# Substitutions at the interface of a minibinder with Spaetzle

A tryptophan, the only one in the target sequence, lies on a strand of the binding site, in the company of aliphatic side chains and loops that bear charged and polar groups. The target is the Spaetzle domain of protein spaetzle from Drosophila melanogaster, the ligand of the Toll receptor.

Target sequence: FLCRSIRKLVYPKKGLRADDTWQLIVNNDEYKQAIQIEECEGADQPCDFAANFPQSYNPICKQHYTQQTLASIKSDGELDVVQNSFKIPSCCKCA

Starting binder sequence: SNLNPAERRAAQKQLADTILQMGMVQEVLNQADALIAKVTREIAQPGQSGKSEADLRRHKRFLKAIKTQLLSIRAFLQAEKEMVEAMLQ

Modelled complex:
């Protein structure tokens, strides 16, 4: 592995959409939404085995994201439940 | 503090983002409180809303669950704010 990561099951309570706007994700005792994520352990740090690279190359571990649709709450005065697409950590890659 | 200039700038941005999120959470909390009060009045005044008592109580339970979730988020954001403020001293 050039970049170490951890996979975990989470119940996110808020998230960022692709346009970086924050939204409430429904996750409580009445309604649960589990997702699997994968996060870099050392985001923006040198990749493992960097000593084997040419000295002019300094690749670093980058967190990648995927889109996942989750039930969310709209701040509209009625707290309507809507489906939104959120940026979710998906993998860690050396670049 | 022991922050270099880049780390200080990042912490200041994180603080601003945290404060923004706290304001947004408070806005949704205020809406939840208003809606809970509205549904509570509708339960006390049978026939006013045109919804069954079961539907009203289910809606109230949902709103309370959302409020509990928001209070948890607000507590987390407050702790994050205090941590970043300490880093910047």
């Amino acid at each position: 592995f050039l970049c170490r990561s951890i996979r975990k099951l989470v119940y996110p309570k808020k998230g960022l959409r692709a346009d970086d706007t924050w939204q409430l994700i429904v996750n409580n005792d009445e309604y649960k939404q589990a997702i699997q994520i994968e996060e870099c352990e050392g985001a923006d740090q040198p990749c493992d085995f960097a000593a084997n690279f040419p000295q002019s190359y300094n690749p670093i571990c980058k967190q990648h994201y995927t889109q996942q649709t989750l039930a969310s709450i709209k701040s509209d005065g009625e707290l309507d439940v809507v489906q939104n697409s959120f940026k979710i950590p998906s993998c860690c890659k050396c670049a | 503090s022991n922050l270099n200039p880049a780390e200080r700038r990042a912490a200041q941005k994180q603080l601003a983002d945290t404060i923004l999120q706290m304001g947004m959470v408070q806005e949704v909390l205020n809406q939840a409180d208003a809606l809970i009060a509205k549904v509570t009045r509708e339960i006390a005044q049978p026939g006013q809303s045109g919804k069954s008592e079961a539907d009203l109580r289910r809606h109230k339970r949902f709103l309370k669950a959302i409020k509990t979730q928001l209070l948890s988020i607000r507590a987390f954001l407050q702790a994050e704010k205090e941590m970043v403020e300490a880093m910047l001293q």

All structures and changes in binding described here are computed, and none is measured.

The 89-residue binder meets the target with two helices. On helix 1, Q21 and M24 lie against target W22, while V28, Q31 and L35 gather around target L79. On helix 2, F62, I66 and L70 cover aliphatic target residues, and Q69 hydrogen-bonds to the target backbone. Each design is made from, and compared with, the best one so far, called the working design.

## 1. A32->I + L35->S + I66->D

Incorporating A32->I + L35->S + I66->D is predicted to reduce affinity greatly. In the starting binder, A32 grazes target L79, L35 rests on target E78 and L79, and I66 covers target V26 and I73. The variant cannot be placed reliably on the target, so its contacts are unknown. Burying aspartate against aliphatic residues is probably costly, as is shrinking leucine to serine, but the effects are not separated here. The starting binder remains the working design.

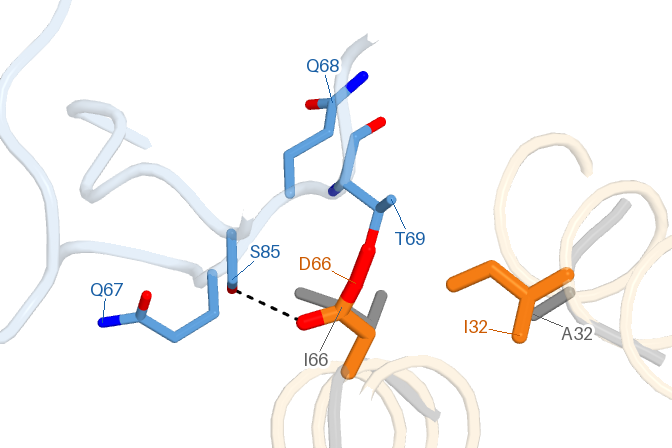
I66->D and A32->I near target Q67, Q68, T69 and S85, with the old binder superposed on the new pose, old side chains gray, new ones orange and target residues blue. Throughout, dashed lines are the polar contacts of just the one model drawn; the discussion ignores those that don't recur across predictions.

## 2. Q31->L

In the Q31->L variant, predicted binding is much weaker than in the working design. Binder Q31 hydrogen-bonds to target S75 and the backbone of target G77. Leucine still touches target G77 and L79, but its side chain cannot form those bonds. Along helix 1, M24 also leaves target W22 and V28 leaves target L79. These losses apparently outweigh the gains, which include a salt bridge from binder K38 to target E78. The design is set aside.

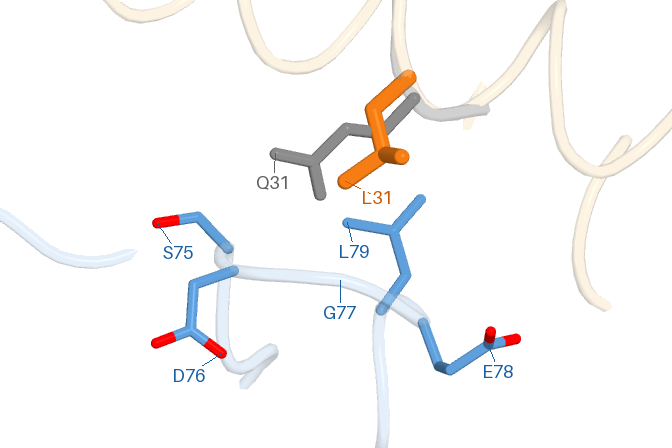
Q31->L beside the target segment from S75 to L79.

## 3. Q21->S + A32->W + I66->Q

The prediction for Q21->S + A32->W + I66->Q is that binding deteriorates sharply. Binder Q21 ordinarily hydrogen-bonds to target K14 and leans on target W22, a reach that serine may lack. Tryptophan adds considerable bulk near target L79, and glutamine puts an amide where isoleucine meets target V26 and I73. Any of these could disrupt the interface, but no dependable model of the complex is obtained to tell them apart. None is retained.

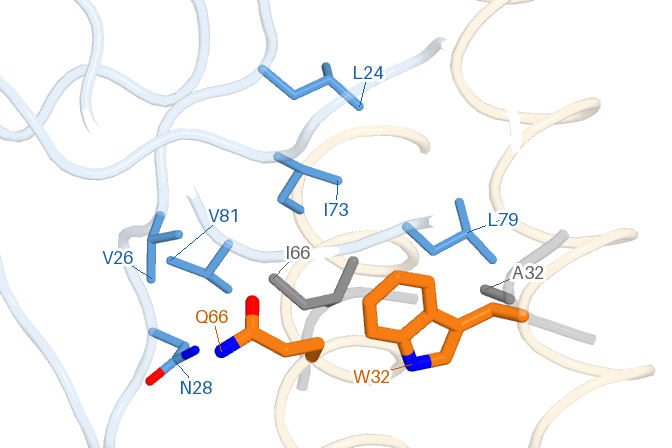
I66->Q and A32->W with target L24, V26, N28, I73, L79 and V81.

## 4. Q21->V + M24->Y + Q31->S

The modelled effect of Q21->V + M24->Y + Q31->S on binding is strongly unfavorable. Binder V21 lacks the hydrogen bond to target K14 and only brushes target W22, while Y24 finds no lasting contact to replace that of methionine with the same ring. Binder S31 stays against target G77 and L79 without the hydrogen bonds of glutamine. Helix 1 thus seems loosened at both of its footholds, and on helix 2, S72 loses its bond to target K13. The working design is unchanged.

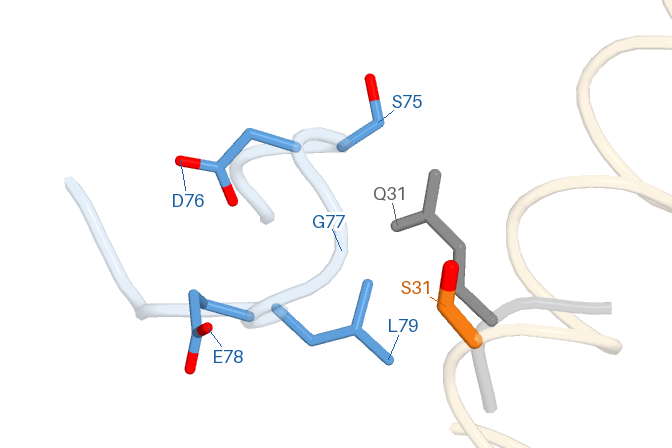
Q31->S beside target S75, D76, G77, E78 and L79.

## 5. Q21->I + L35->N + Q69->E

For the modelled complex, Q21->I + L35->N + Q69->E is an affinity-reducing change. Binder I21 lies against target K14 and W22 without a hydrogen bond, and N35 keeps only a marginal contact with target L79. Binder E69 still bonds to target N28 and the backbone of N27, but no longer to the backbone of target K13 and I25. A carboxylate cannot donate to backbone carbonyls as an amide does, which may account for part of the decline. The design is not carried forward.

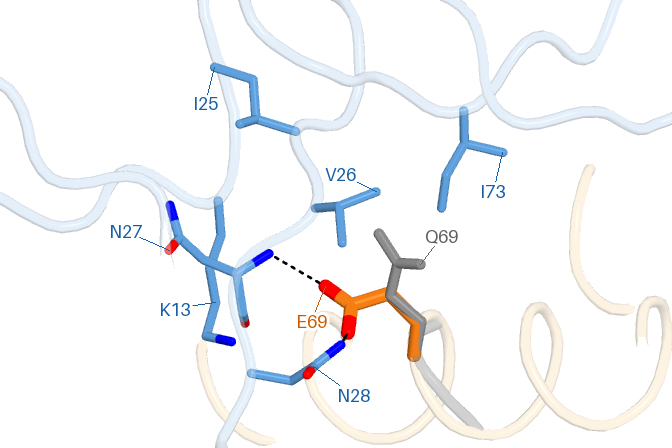
Q69->E among target K13, I25, V26, N27 and N28, with the old binder superposed on the new pose.

## 6. A32->I

Computed for A32->I: much weaker binding to the target. Isoleucine makes fuller contact with target L79 than alanine does, but its neighbors on helix 1 suffer. Binder Q31 loses its hydrogen bond to target S75 and its contact with L79, and binder L35 parts from target E78. The larger, branched side chain probably shifts the helix against this loop, and it may likewise contribute to the outcome of design 1. Alanine stays.

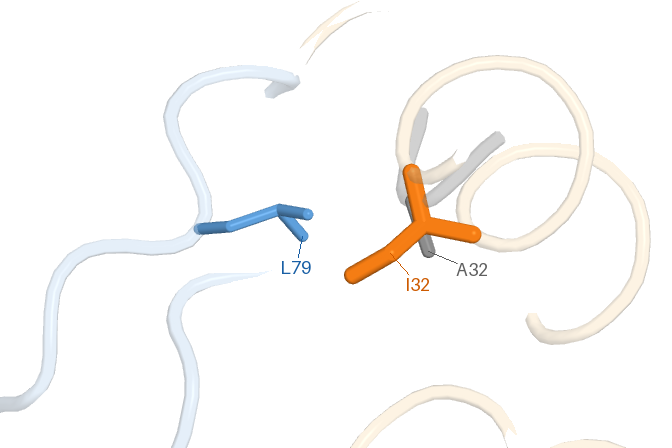
A32->I next to target L79.

## 7. Q21->I + Q31->L + L35->Q

Incorporating Q21->I + Q31->L + L35->Q is predicted to boost affinity. Binder I21 gives up a hydrogen bond but presents a nonpolar surface to target K14 and W22. Binder L31 lies along target G77, E78 and L79, and Q35 keeps contact with L79. Elsewhere on helix 1, D17, V25 and V28 now meet target W22, L24 and I73, respectively, although Q69 and S72 on helix 2 lose their hydrogen bonds to target K13.

Context matters, since Q31->L is harmful alone and Q21->I also occurs in the unfavorable design 5. Leucine at position 31 may need glutamine a turn away at position 35, but no variant isolates that pair. This becomes the working design, with all three substitutions.

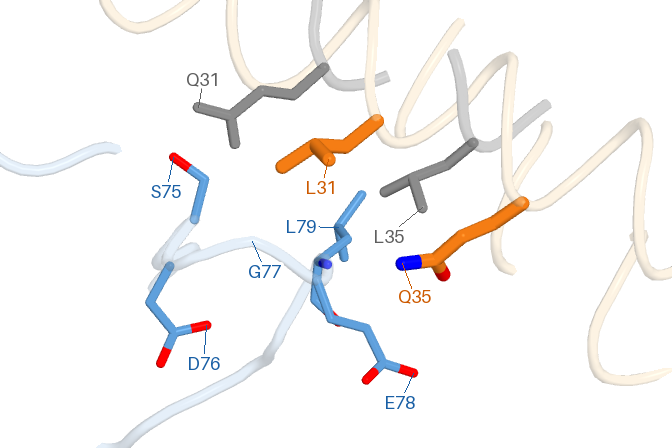
Q31->L and L35->Q along the target segment from S75 to L79.

## 8. D17->S + E27->V + R61->S

In the D17->S + E27->V + R61->S variant, the computed association is far weaker than in the working design. On helix 1, D17 rests on target W22 and E27 skims target S75, whereas neither replacement holds a stable contact. On helix 2, S61 offers target E30 a hydrogen bond in place of the salt bridge from arginine. Binder M24 also loses target W22 and L24, so erosion of the packing around the tryptophan is one plausible cause. Design 7 remains the working design.

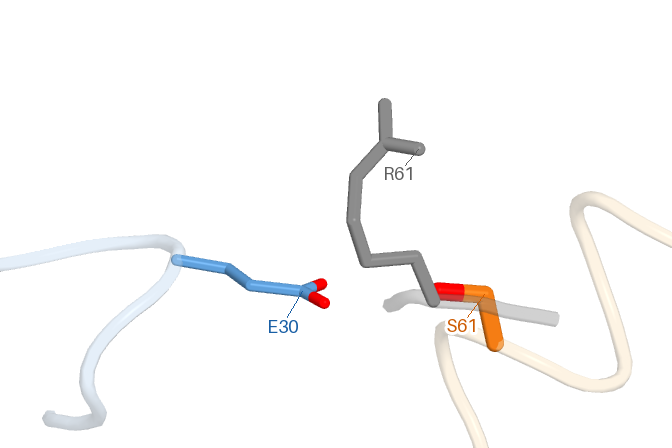
R61->S with target E30.

## 9. A65->R

The prediction for A65->R is that binding holds roughly steady. Alanine on helix 2 sits against target N28 and E30, while arginine hardly engages E30 despite their opposite charges. Binder H59 gains a hydrogen bond to target E78 and binder Q35 gains one to the backbone of target G77, but binder M24, V28 and L31 each lose some packing. These changes may cancel, and the substitution is not kept.

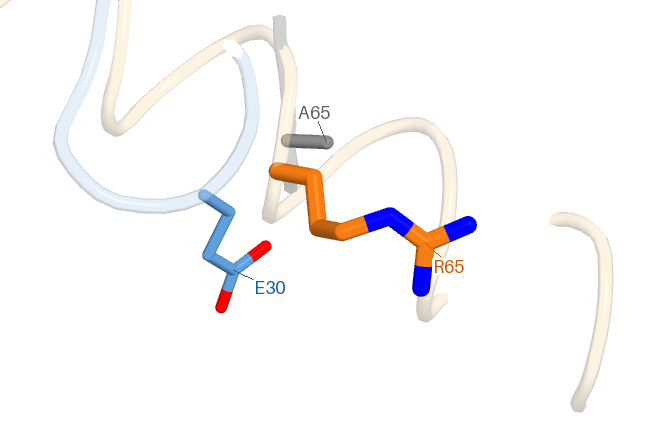
A65->R near target E30, with the old binder superposed on the new pose.

## 10. D17->Y + R61->G + L63->E

The expected effect of D17->Y + R61->G + L63->E on binding is highly unfavorable. In the working design these positions contact target W22, E30 and L79, respectively, but the placement of the variant is too uncertain to assign new contacts. On general grounds, tyrosine could crowd the tryptophan, glycine could destabilize helix 2, and glutamate is a poor partner for leucine. All three are discarded.

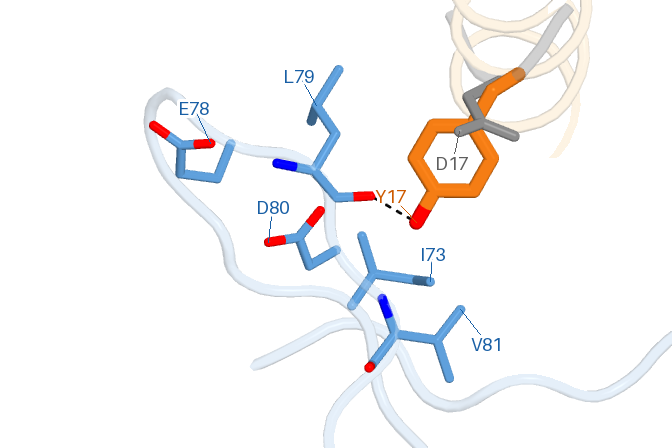
D17->Y with target I73, E78, L79, D80 and V81, the old binder being superposed on the new pose.

## 11. L70->M + S72->E + F76->E

For the modelled complex, L70->M + S72->E + F76->E is an affinity-enhancing change. All three positions lie on helix 2. In the working design, L70 only grazes target L24 and I73, and S72 and F76 have no persistent partner. The flexible M70 now settles on target I73, while E72 and E76 each form a salt bridge with target K13. Charge pairing and closer packing probably both help, though their shares are unknown. This becomes the working design.

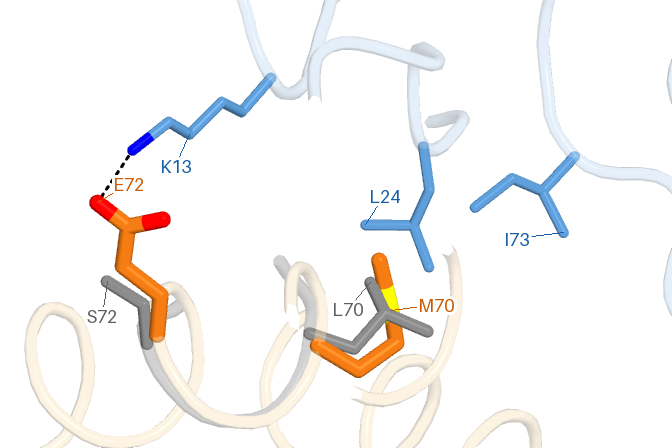
L70->M and S72->E with target K13, L24 and I73.

## 12. V28->L + F62->K + I66->F

Computed for V28->L + F62->K + I66->F: far weaker binding to the target. The enlarged binder side chains reach further, L28 adding target L24 and F66 adding target L79. However, binder K62 abandons the contact of phenylalanine with target V81 and merely approaches target E30. Binder I21 also loses target K14, and binder M24 loses target W22 and Q23. Extra bulk in the middle may pry helix 1 from the tryptophan, and uncovering V81 may add to the cost. Design 11 remains the working design.

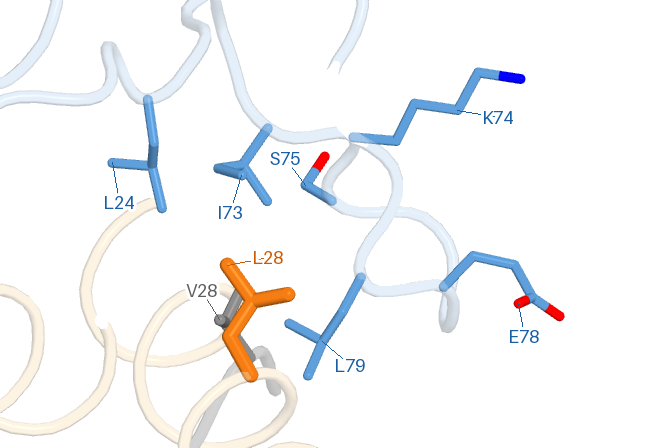
V28->L among target L24, I73, K74, S75, E78 and L79.

## 13. I73->L

Incorporating I73->L into the binder is predicted to raise affinity slightly. Both isomers lie against target K13 from helix 2, so the contacts do not explain the difference. The greater helical preference of leucine is a possible reason. The substitution joins the working design.

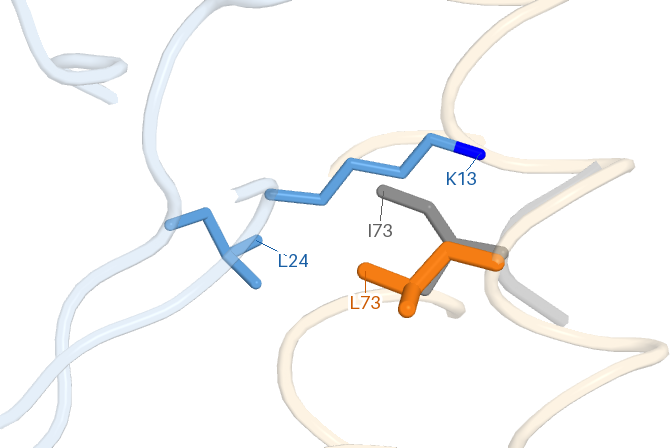
Binder I73->L beside target K13 and L24.

## 14. R61->K

In the R61->K variant, predicted binding is about as strong as in the working design. Binder R61, on helix 2, by now scarcely meets target E30, whereas lysine lies against it and forms a salt bridge. Binder M24 meanwhile loses target Q23. An ion pair at the edge of the interface may barely repay the cost of shedding water. Arginine is retained.

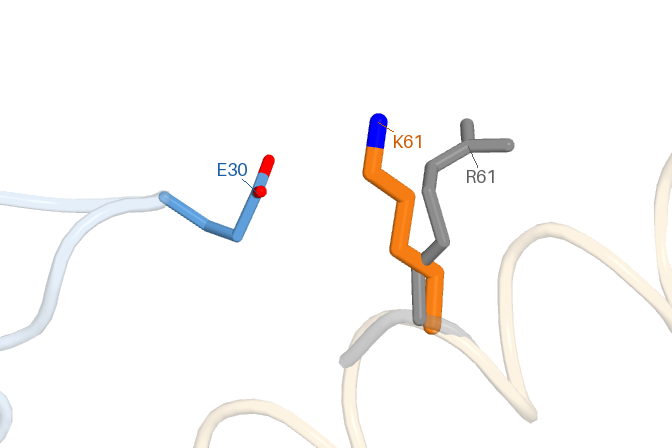
R61->K with target E30.

## What the target wants from a binder

The best design overall is design 13, which carries Q21->I + Q31->L + L35->Q + L70->M + S72->E + I73->L + F76->E. It is predicted to bind far better than the starting binder, and its interface is modelled with confidence.

Final binder sequence: SNLNPAERRAAQKQLADTILIMGMVQEVLNLADAQIAKVTREIAQPGQSGKSEADLRRHKRFLKAIKTQMLELRAELQAEKEMVEAMLQ

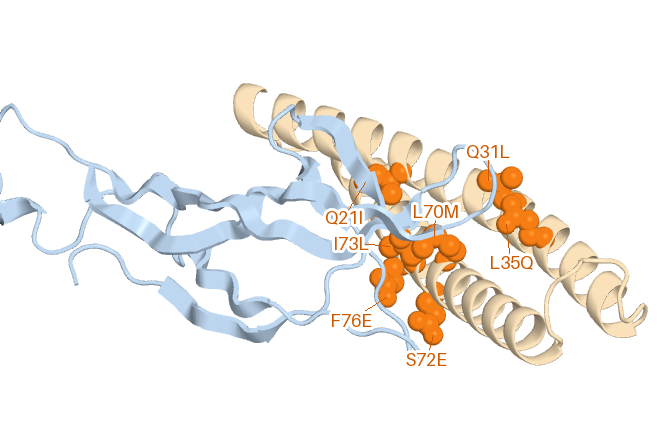
The whole final complex, with the target pale blue, the binder pale orange and the side chains that differ from the start as orange spheres.

On helix 1, the predictions favor a stripe of moderately sized nonpolar side chains. Binder I21 and M24 cover target W22, aided by a hydrogen bond from binder D17, and V25, V28 and L31 continue the stripe across target L24, I73 and L79. Polar residues finish it, with binder Q35 bonding to the backbone of target G77 and L79 and binder K38 pairing with target E78. Leucine at position 31 is favored only in the designs that also have I21 and Q35.

On helix 2, they favor hydrophobic residues at positions 62, 63, 66 and 70 over target I73, L79 and V81, and an amide at position 69 to bond with target N28 and the backbone of I25 and N27. Target K13 is best served by glutamates at binder positions 72 and 76, with leucine slightly preferred at position 73. Changing binder position 61 to lysine or 65 to arginine brings no predicted gain near target E30.

The predictions argue against enlarging binder A32, even though doing so can add a contact. Less certainly, because the substitutions come in groups, they also disfavor polar or charged residues in the hydrophobic patch of helix 2, added bulk at positions 28 and 66, and changes that cost the binder its packing around target W22.